# Side-chain swaps in a nanobody against an HTH cro/C1-type protein

The target was a bacterial HTH cro/C1-type domain-containing protein.

Target sequence: MHLKKIIQLVKDRRESLQVTQEALAELSGVGLRTLKQFESGKGNPTLSTVQHIADALGMEVTLTIKDLRTDQ

Starting nanobody, numbered sequentially along the chain: QVQLQESGGGLVMTGGSLRLSCAVSGRTLSSLAVAWFRQAPGKEREFVSGMIGSGPYGYSADSVKDRFTISRDKTKNTVYLQMNSLKPEDTAVYYCAAVDLRSGRGPFSASGYDYWGQGTQVTVSS

A model of the two together, with the target as the first chain:
Amino acid sequence: MHLKKIIQLVKDRRESLQVTQEALAELSGVGLRTLKQFESGKGNPTLSTVQHIADALGMEVTLTIKDLRTDQ
Amino acid sequence: QVQLQESGGGLVMTGGSLRLSCAVSGRTLSSLAVAWFRQAPGKEREFVSGMIGSGPYGYSADSVKDRFTISRDKTKNTVYLQMNSLKPEDTAVYYCAAVDLRSGRGPFSASGYDYWGQGTQVTVSS
């Protein structure tokens, strides 16, 4: 999953819950400036930052195994 | 079925503190968005503080932000509201509310919550 897709999923969830960026910063413990940069696509978020944001929104970051055989 | 039971209300002097409790049964707290609302006489029910998901932090309304803190105890499946520096304008019936996290509904409006406690009265005197 590309970072841009992760950002879109987070933004969509935040907006569906009617949570402002300020409220999300408080809920996640992530600084407001960092959160704004994340949602704008200008940041370079650590996995820890993404996990804190996801936890605050009732989301989970997971990895799945790709099926790479289709290109063989 | 989700059931919510508030406790800890009472009479307190201005400047005092109270801790409200909300015992949750029927579901684990990790599957719920939870919040405290309050209703003063002659006013509409208003958002006080809430928690979403599994994160350790909550969010409080601007009017109480530096004085009230929401928290939870995972082992007791209980939500708390620590209320400090209480003022007469904090006098209200306080309600605990919950909704399924997957609902996508807004956590700051009373209409966004499906499950409600009966309320506990908090009275702050001069």
């Amino acid at each position: 999953m590309h970072l841009k897709k992760i950002i879109q999923l987070v933004k969509d969830r935040r907006e569906s819950l009617q949570v402002t960026q300020e409220a999300l910063a408080e809920l996640s413990g992530v600084g407001l400036r960092t959160l704004k940069q994340f949602e704008s696509g200008k940041g370079n978020p650590t996995l820890s930052t993404v996990q804190h944001i996801a936890d605050a929104l009732g989301m989970e970051v997971t990895l799945t195994i790709k099926d790479l055989r289709t290109d063989q | 079925q989700v059931q919510l039971q508030e406790s800890g209300g009472g009479l307190v002097m201005t400047g005092g503190s109270l801790r409200l409790s909300c015992a949750v049964s029927g579901r684990t707290l990790s599957s719920l968005a939870v919040a405290w609302f309050r209703q003063a006489p002659g006013k509409e029910r208003e958002f006080v503080s809430g928690m979403i998901g599994s994160g350790p932090y909550g969010y409080s309304a601007d009017s109480v932000k530096d004085r009230f803190t929401i928290s939870r105890d995972k082992t007791k499946n209980t939500v708390y509201l620590q209320m400090n520096s209480l003022k007469p304008e904090d006098t209200a019936v306080y309600y605990c509310a919950a909704v399924d996290l997957r609902s996508g509904r807004g956590p700051f409006s009373a209409s966004g919550y499906d499950y409600w406690g009966q309320g506990t009265q908090v009275t702050v005197s001069s």

All structures and binding effects described here were calculated predictions, with no experimental measurement behind them.

## 1. Design with G55→D, Y57→F and P107→A

Swapping the nanobody's G55→D and Y57→F in CDR2 and P107→A in CDR3 decreased predicted affinity. Neither this design nor the starting baseline docked reliably, so contacts could not explain the difference.

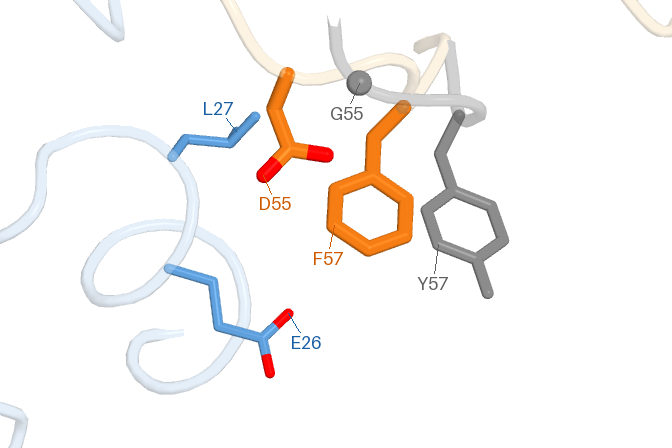
Y57→F and G55→D near target E26 and L27, with the old binder overlaid on the new pose (old side chains gray, new ones orange, target residues blue). Dashes in these pictures mark polar contacts in a single prediction; a bond that most other predictions lack is treated as absent in the text.

## 2. Design with I52→R, Y57→F and G106→F

With I52→R and Y57→F in CDR2 and G106→F in CDR3, the modelled interface deteriorated. The swaps added a positive charge, removed a hydroxyl and put a ring on a flexible glycine. Docking stayed uncertain, leaving the cause unknown.

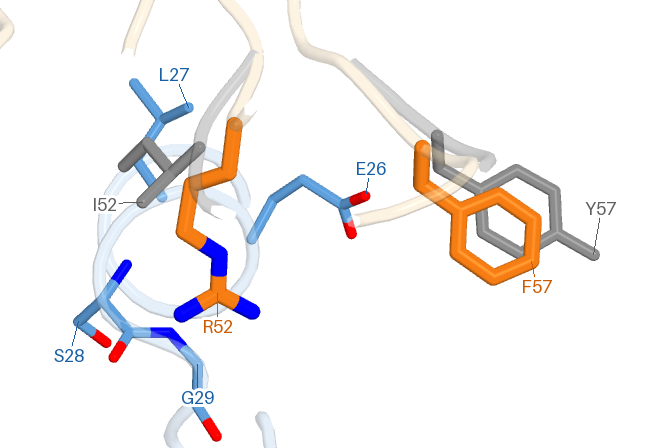
I52→R and Y57→F near target E26 to G29, with the old binder overlaid on the new pose.

## 3. Design with I52→K and G104→S

Predicted affinity decreased after I52→K in CDR2 and G104→S in CDR3. A positive charge again replaced the hydrophobic I52, but without a trustworthy pose that was only a weak clue.

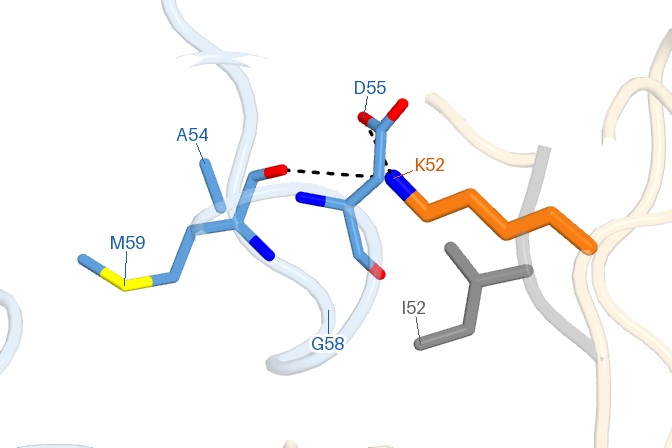
I52→K near target A54, D55, G58 and M59, with the old binder overlaid on the new pose.

## 4. Design with L101→I and S103→T

The CDR3 swaps L101→I and S103→T greatly improved the modelled interface, and this design became the baseline. A well-defined pose appeared. The backbone of I101 hydrogen-bonded to target R13, and the residue rested against target G58, while T103 grazed target R13 and L17.

Both new side chains branch at the beta carbon, which restricts backbone motion. Together they may have helped shape the loop, though their separate effects were unknown.

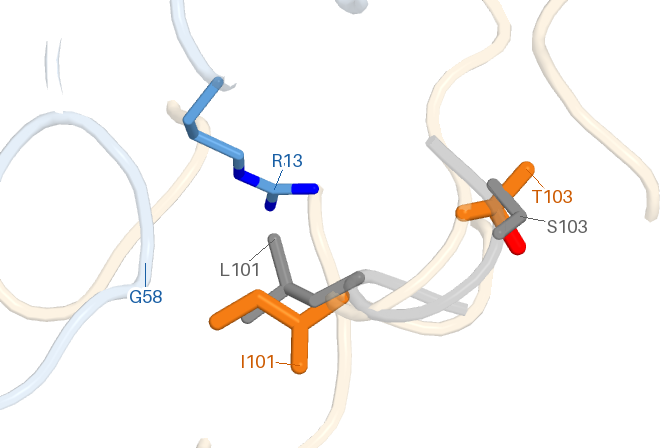
L101→I and S103→T beside target R13 and G58.

## 5. Design with I101→R, R102→S and F108→Y

I101→R, R102→S and F108→Y, all in CDR3, sharply decreased predicted affinity. No reliable pose remained. R102 had only brushed target R13, but I101 had bonded to it and F108 had lain against target V19. Repulsion between the new arginine and target R13 was plausible, as was a poor fit for a hydroxyl near valine.

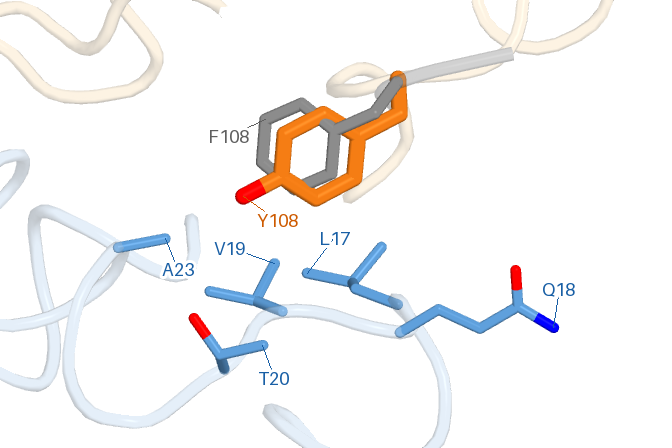
F108→Y beside target L17 to T20 and A23.

## 6. Design with Y57→V, T103→R and R105→K

The modelled interface deteriorated badly with Y57→V in CDR2 and T103→R and R105→K in CDR3. Docking became uncertain. The Y57 ring had covered target L27, S28 and G29, a span too wide for valine. T103 and R105 had made only glancing contacts, although arginine at 103 could have brought like charges together near target R13.

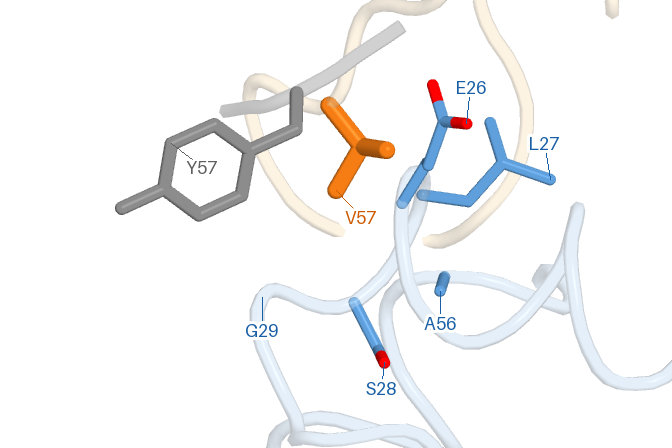
Y57→V near target E26 to G29 and A56, with the variant overlaid on the earlier pose.

## 7. Design with I52→P and I101→T

Pairing I52→P in CDR2 with I101→T in CDR3 caused a large decrease in predicted affinity. The pose was no longer dependable. I52 had nestled against target L17, L27 and L57, a hydrophobic helical patch that suits an aliphatic side chain. Proline could have distorted CDR2, while threonine kept the branch at 101 but made it smaller and more polar.

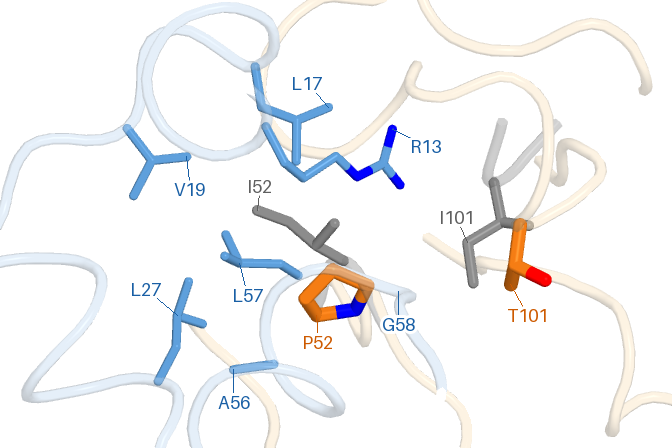
I52→P and I101→T among target R13, L17, L27, L57 and G58.

## 8. Design with L29→F, I101→L and T103→S

After L29→F in CDR1 and I101→L and T103→S in CDR3, the modelled interface deteriorated severely. The binder's L29 had no consistent target contact. The other swaps restored the starting residues near target R13, and the starting uncertainty in docking returned, consistent with the I101 and T103 pair supporting the pose.

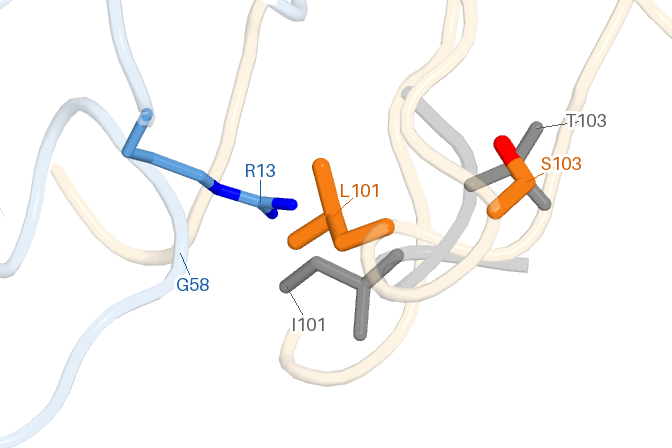
I101→L and T103→S beside target R13 and G58.

## 9. Design with I52→M, R102→Q and T103→S

Predicted affinity decreased steeply with I52→M in CDR2 and R102→Q and T103→S in CDR3. Methionine kept a hydrophobic chain where I52 had met the target leucines, though a more flexible one, and the other swaps altered light contacts with target R13. Keeping I101 was not enough to preserve a reliable pose.

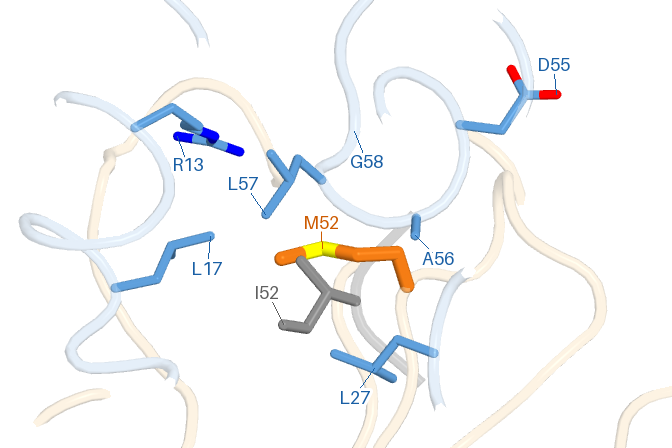
I52→M among target L17, L27, A56 and L57.

## 10. Design with Y57→Q, R102→D and P107→A

Y57→Q in CDR2, with R102→D and P107→A in CDR3, made the modelled interface deteriorate markedly. Docking lost its definition. The swaps removed the ring covering target L27 to G29 and the proline lying against target L17 and V19. An acid at 102 might have attracted target R13, but did not rescue the combination.

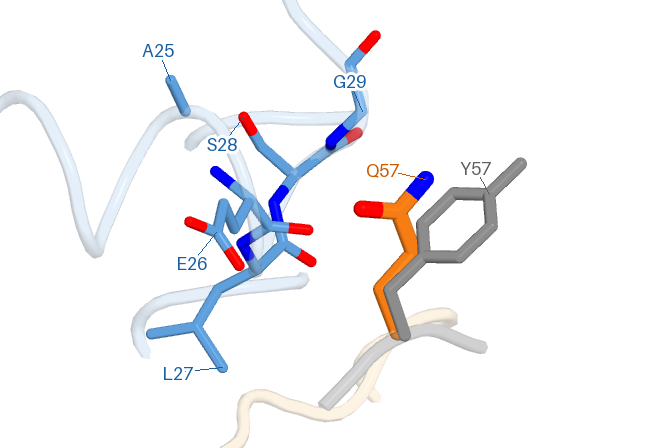
Y57→Q near target A25 to G29, with the variant overlaid on the earlier pose.

## 11. Design with Y57→N, G104→N and Y113→M

Predicted affinity increased with Y57→N in CDR2 and G104→N and Y113→M in CDR3, making this the new baseline. N57 covered less surface than tyrosine, but stayed against target L27 and formed a main-chain hydrogen bond with it. N104 only skimmed target S16, and position 113 still had no lasting contact.

Elsewhere, P56 settled against target S28 and F108 reached target L27. I52 loosened from target L17 and L27, and G53 lost a backbone bond to target A56. The gain may have come from this reseating of CDR2, though no swap was tested alone.

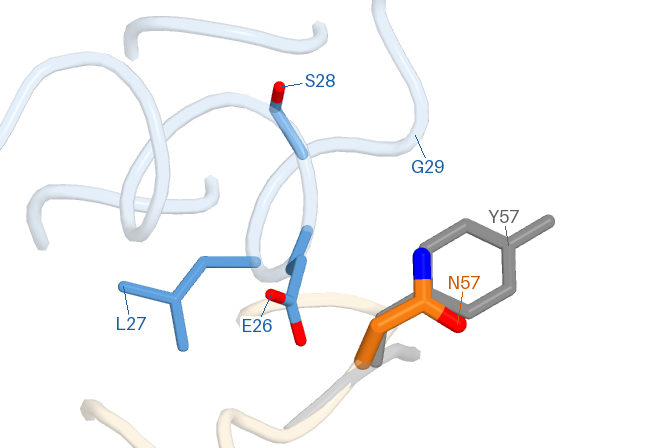
Y57→N beside target E26 to G29.

## 12. Design with I52→L and G106→Y

Combining I52→L in CDR2 with G106→Y in CDR3 made the modelled interface deteriorate greatly. Both positions had touched the target only lightly, and now L52 pressed against target A56 and Y106 against target V19. However, P56 lost its packing on target S28, framework K65 on target E26, and P107 on target L17. The new contacts seemingly displaced established ones.

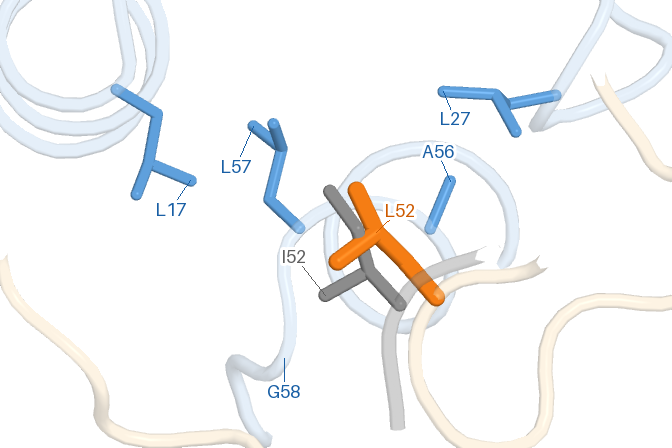
I52→L among target L17, L27, A56, L57 and G58.

## 13. Design with G55→L and G58→F

The CDR2 swaps G55→L and G58→F brought a large decrease in predicted affinity. No dependable pose was found. The binder's G55 had skirted target D55 and A56, and its G58 had skirted target E26 and L27. These glycines may have provided clearance, or backbone angles that bulky residues adopt poorly.

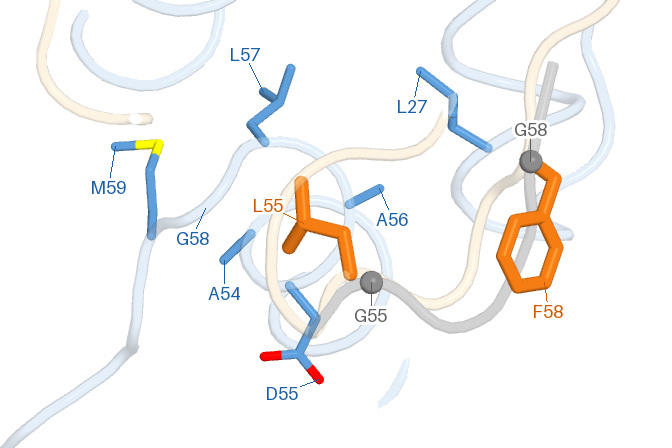
G55→L and G58→F near target L27 and A54 to M59, with the variant overlaid on the earlier pose.

## 14. Design with Y59→R, I101→F and R105→Q

The modelled interface deteriorated sharply under Y59→R in CDR2 and I101→F and R105→Q in CDR3. Docking again became unreliable. Y59 had lain across target A23, E26 and L27, and arginine could offer a charge partner for the glutamate but no equivalent ring. Phenylalanine added bulk where I101 had bonded to target R13, whereas R105 had been peripheral.

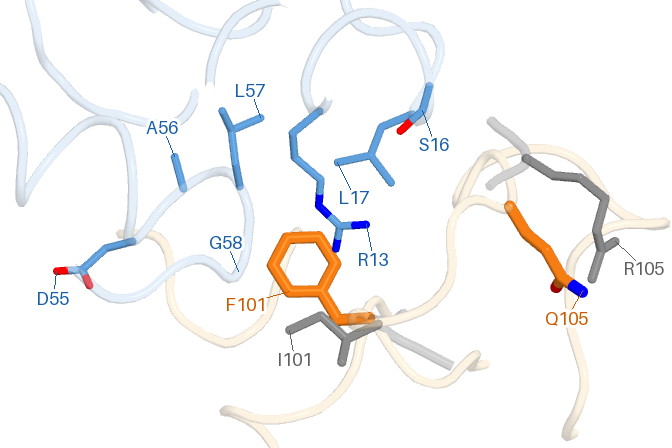
I101→F and R105→Q near target R13, S16, L17 and D55 to G58.

## 15. Design with N57→H, T103→V and F108→L

N57→H in CDR2, with T103→V and F108→L in CDR3, decreased predicted affinity. H57 still leaned on target L27 but lacked the main-chain bond. L108 merely brushed target V19 and A23, where phenylalanine had fitted against target V19 and L27, and P56 left target S28.

V103 kept threonine's backbone bond to target R13, so that bond did not need the hydroxyl. New hydrogen bonds from N104 to target R13 and S16 evidently did not offset the losses.

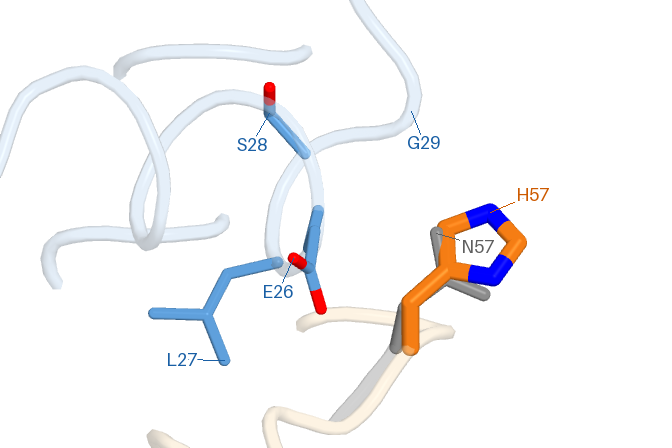
N57→H beside target E26 to G29.

## 16. Design with P56→Y and P107→A

With P56→Y in CDR2 and P107→A in CDR3, predicted affinity decreased substantially. Y56 lay against target D55, whereas proline had met target S28. A107 stayed against target L17 and gained a main-chain bond to it, plausibly because alanine has the amide hydrogen that proline lacks.

N57 exchanged its main-chain bond for another hydrogen bond to the target L27 backbone. T103 lost its bond to target R13 and K65 its packing on target E26, suggesting that both loops had shifted.

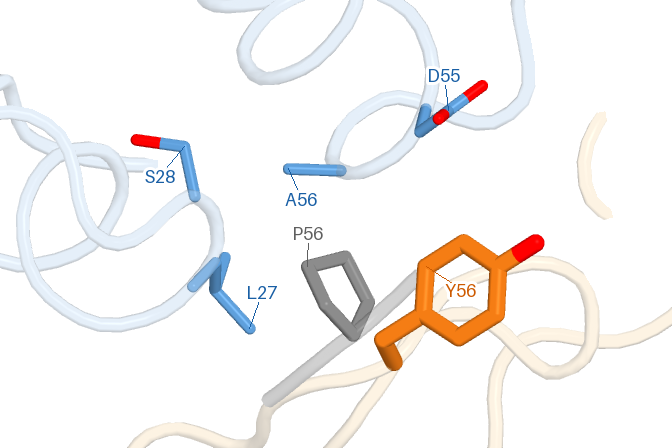
P56→Y among target L27, S28, D55 and A56.

## 17. Design with L29→F, V34→M and P107→I

The modelled interface improved with L29→F and V34→M in CDR1 and P107→I in CDR3, and this design became the baseline. Neither CDR1 position contacted the target consistently, before or after. Proline at 107 had rested on target L17, while isoleucine covered both L17 and V19 and formed a main-chain bond to L17. An amide hydrogen combined with hydrophobic bulk seemed to suit this helix end, though indirect help from CDR1 remained possible.

N57 added a hydrogen bond to the target L27 backbone, P56 moved from target S28 to A56, and K65 lost its packing on target E26.

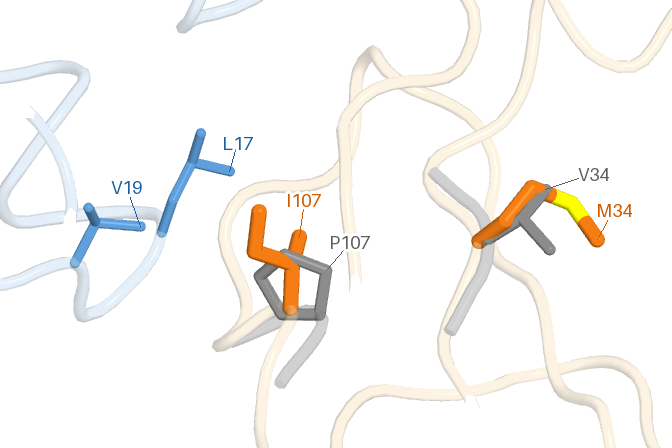
P107→I and V34→M, with target L17 and V19.

## 18. Design with T103→D and F108→E

Predicted affinity decreased heavily after T103→D and F108→E in CDR3. D103 lost the backbone bond to target R13, despite their opposite charges. E108 only grazed target Q18, abandoning the hydrophobic V19 and L27 surface, where burying a carboxylate would be costly. N104 gained a bond to target R13, but N57 lost its main-chain bond to target L27 and I107 its packing on target L17.

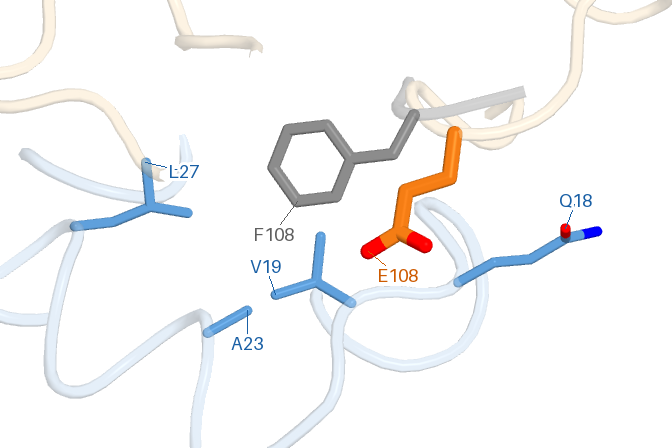
F108→E near target Q18, V19, A23 and L27.

## 19. Design with I101→V, R102→K and F108→Y

I101→V, R102→K and F108→Y in CDR3 made the modelled interface deteriorate drastically. Although each swap was conservative, no reliable pose survived. Valine shortened the residue bonded to target R13, lysine altered a faint contact there, and tyrosine added a hydroxyl to the ring facing target V19 and L27. The contacts did not reveal which mattered.

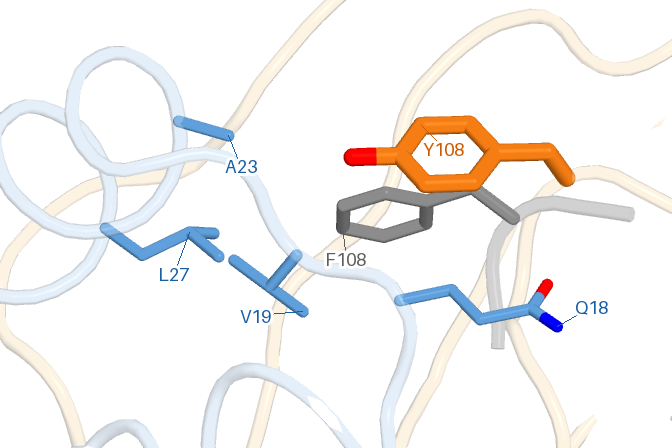
F108→Y near target Q18, V19, A23 and L27.

## What the predictions favored

Design 17 was the best overall, with a well-defined modelled interface and much higher predicted affinity than the start. It carried L29→F, V34→M, Y57→N, L101→I, S103→T, G104→N, P107→I and Y113→M.

Final sequence: QVQLQESGGGLVMTGGSLRLSCAVSGRTFSSLAMAWFRQAPGKEREFVSGMIGSGPNGYSADSVKDRFTISRDKTKNTVYLQMNSLKPEDTAVYYCAAVDIRTNRGIFSASGMDYWGQGTQVTVSS

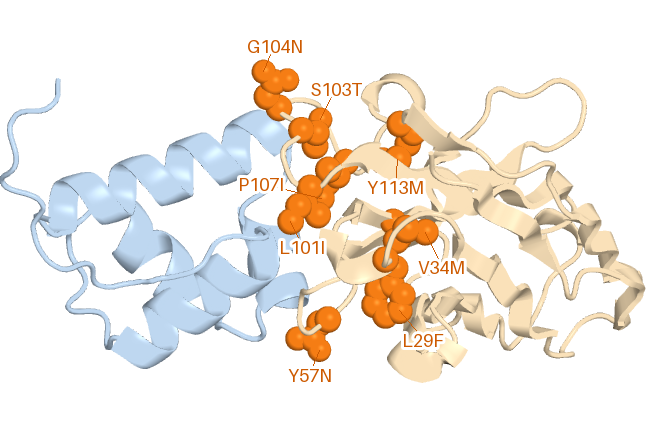
The final complex, with the target pale blue, the binder pale orange and side chains that differ from the start as orange spheres.

The predictions favored hydrophobic cover framed by backbone hydrogen bonds, although every swap was judged in combination. In CDR3, that meant isoleucine at 107 against target L17 and V19, with its backbone bonded to L17, and phenylalanine at 108 against target V19 and L27. I101 and a small, branched, uncharged residue such as T103 presented their backbones to target R13.

In CDR2, the favored residues were a compact, polar N57 bonded to the target L27 backbone, an aromatic Y59 across target A23, E26 and L27, an aliphatic I52 against target L57, and P56 against target D55 and A56. Framework K65 supplied a positive charge for a salt bridge with target E26.

The predictions disfavored combinations that replaced the binder's I52, I101 or F108, even conservatively, put a charge at 103, or added bulk at its G55, P56, G58 or G106. New contacts tended not to help when they came at the cost of established packing and backbone bonds.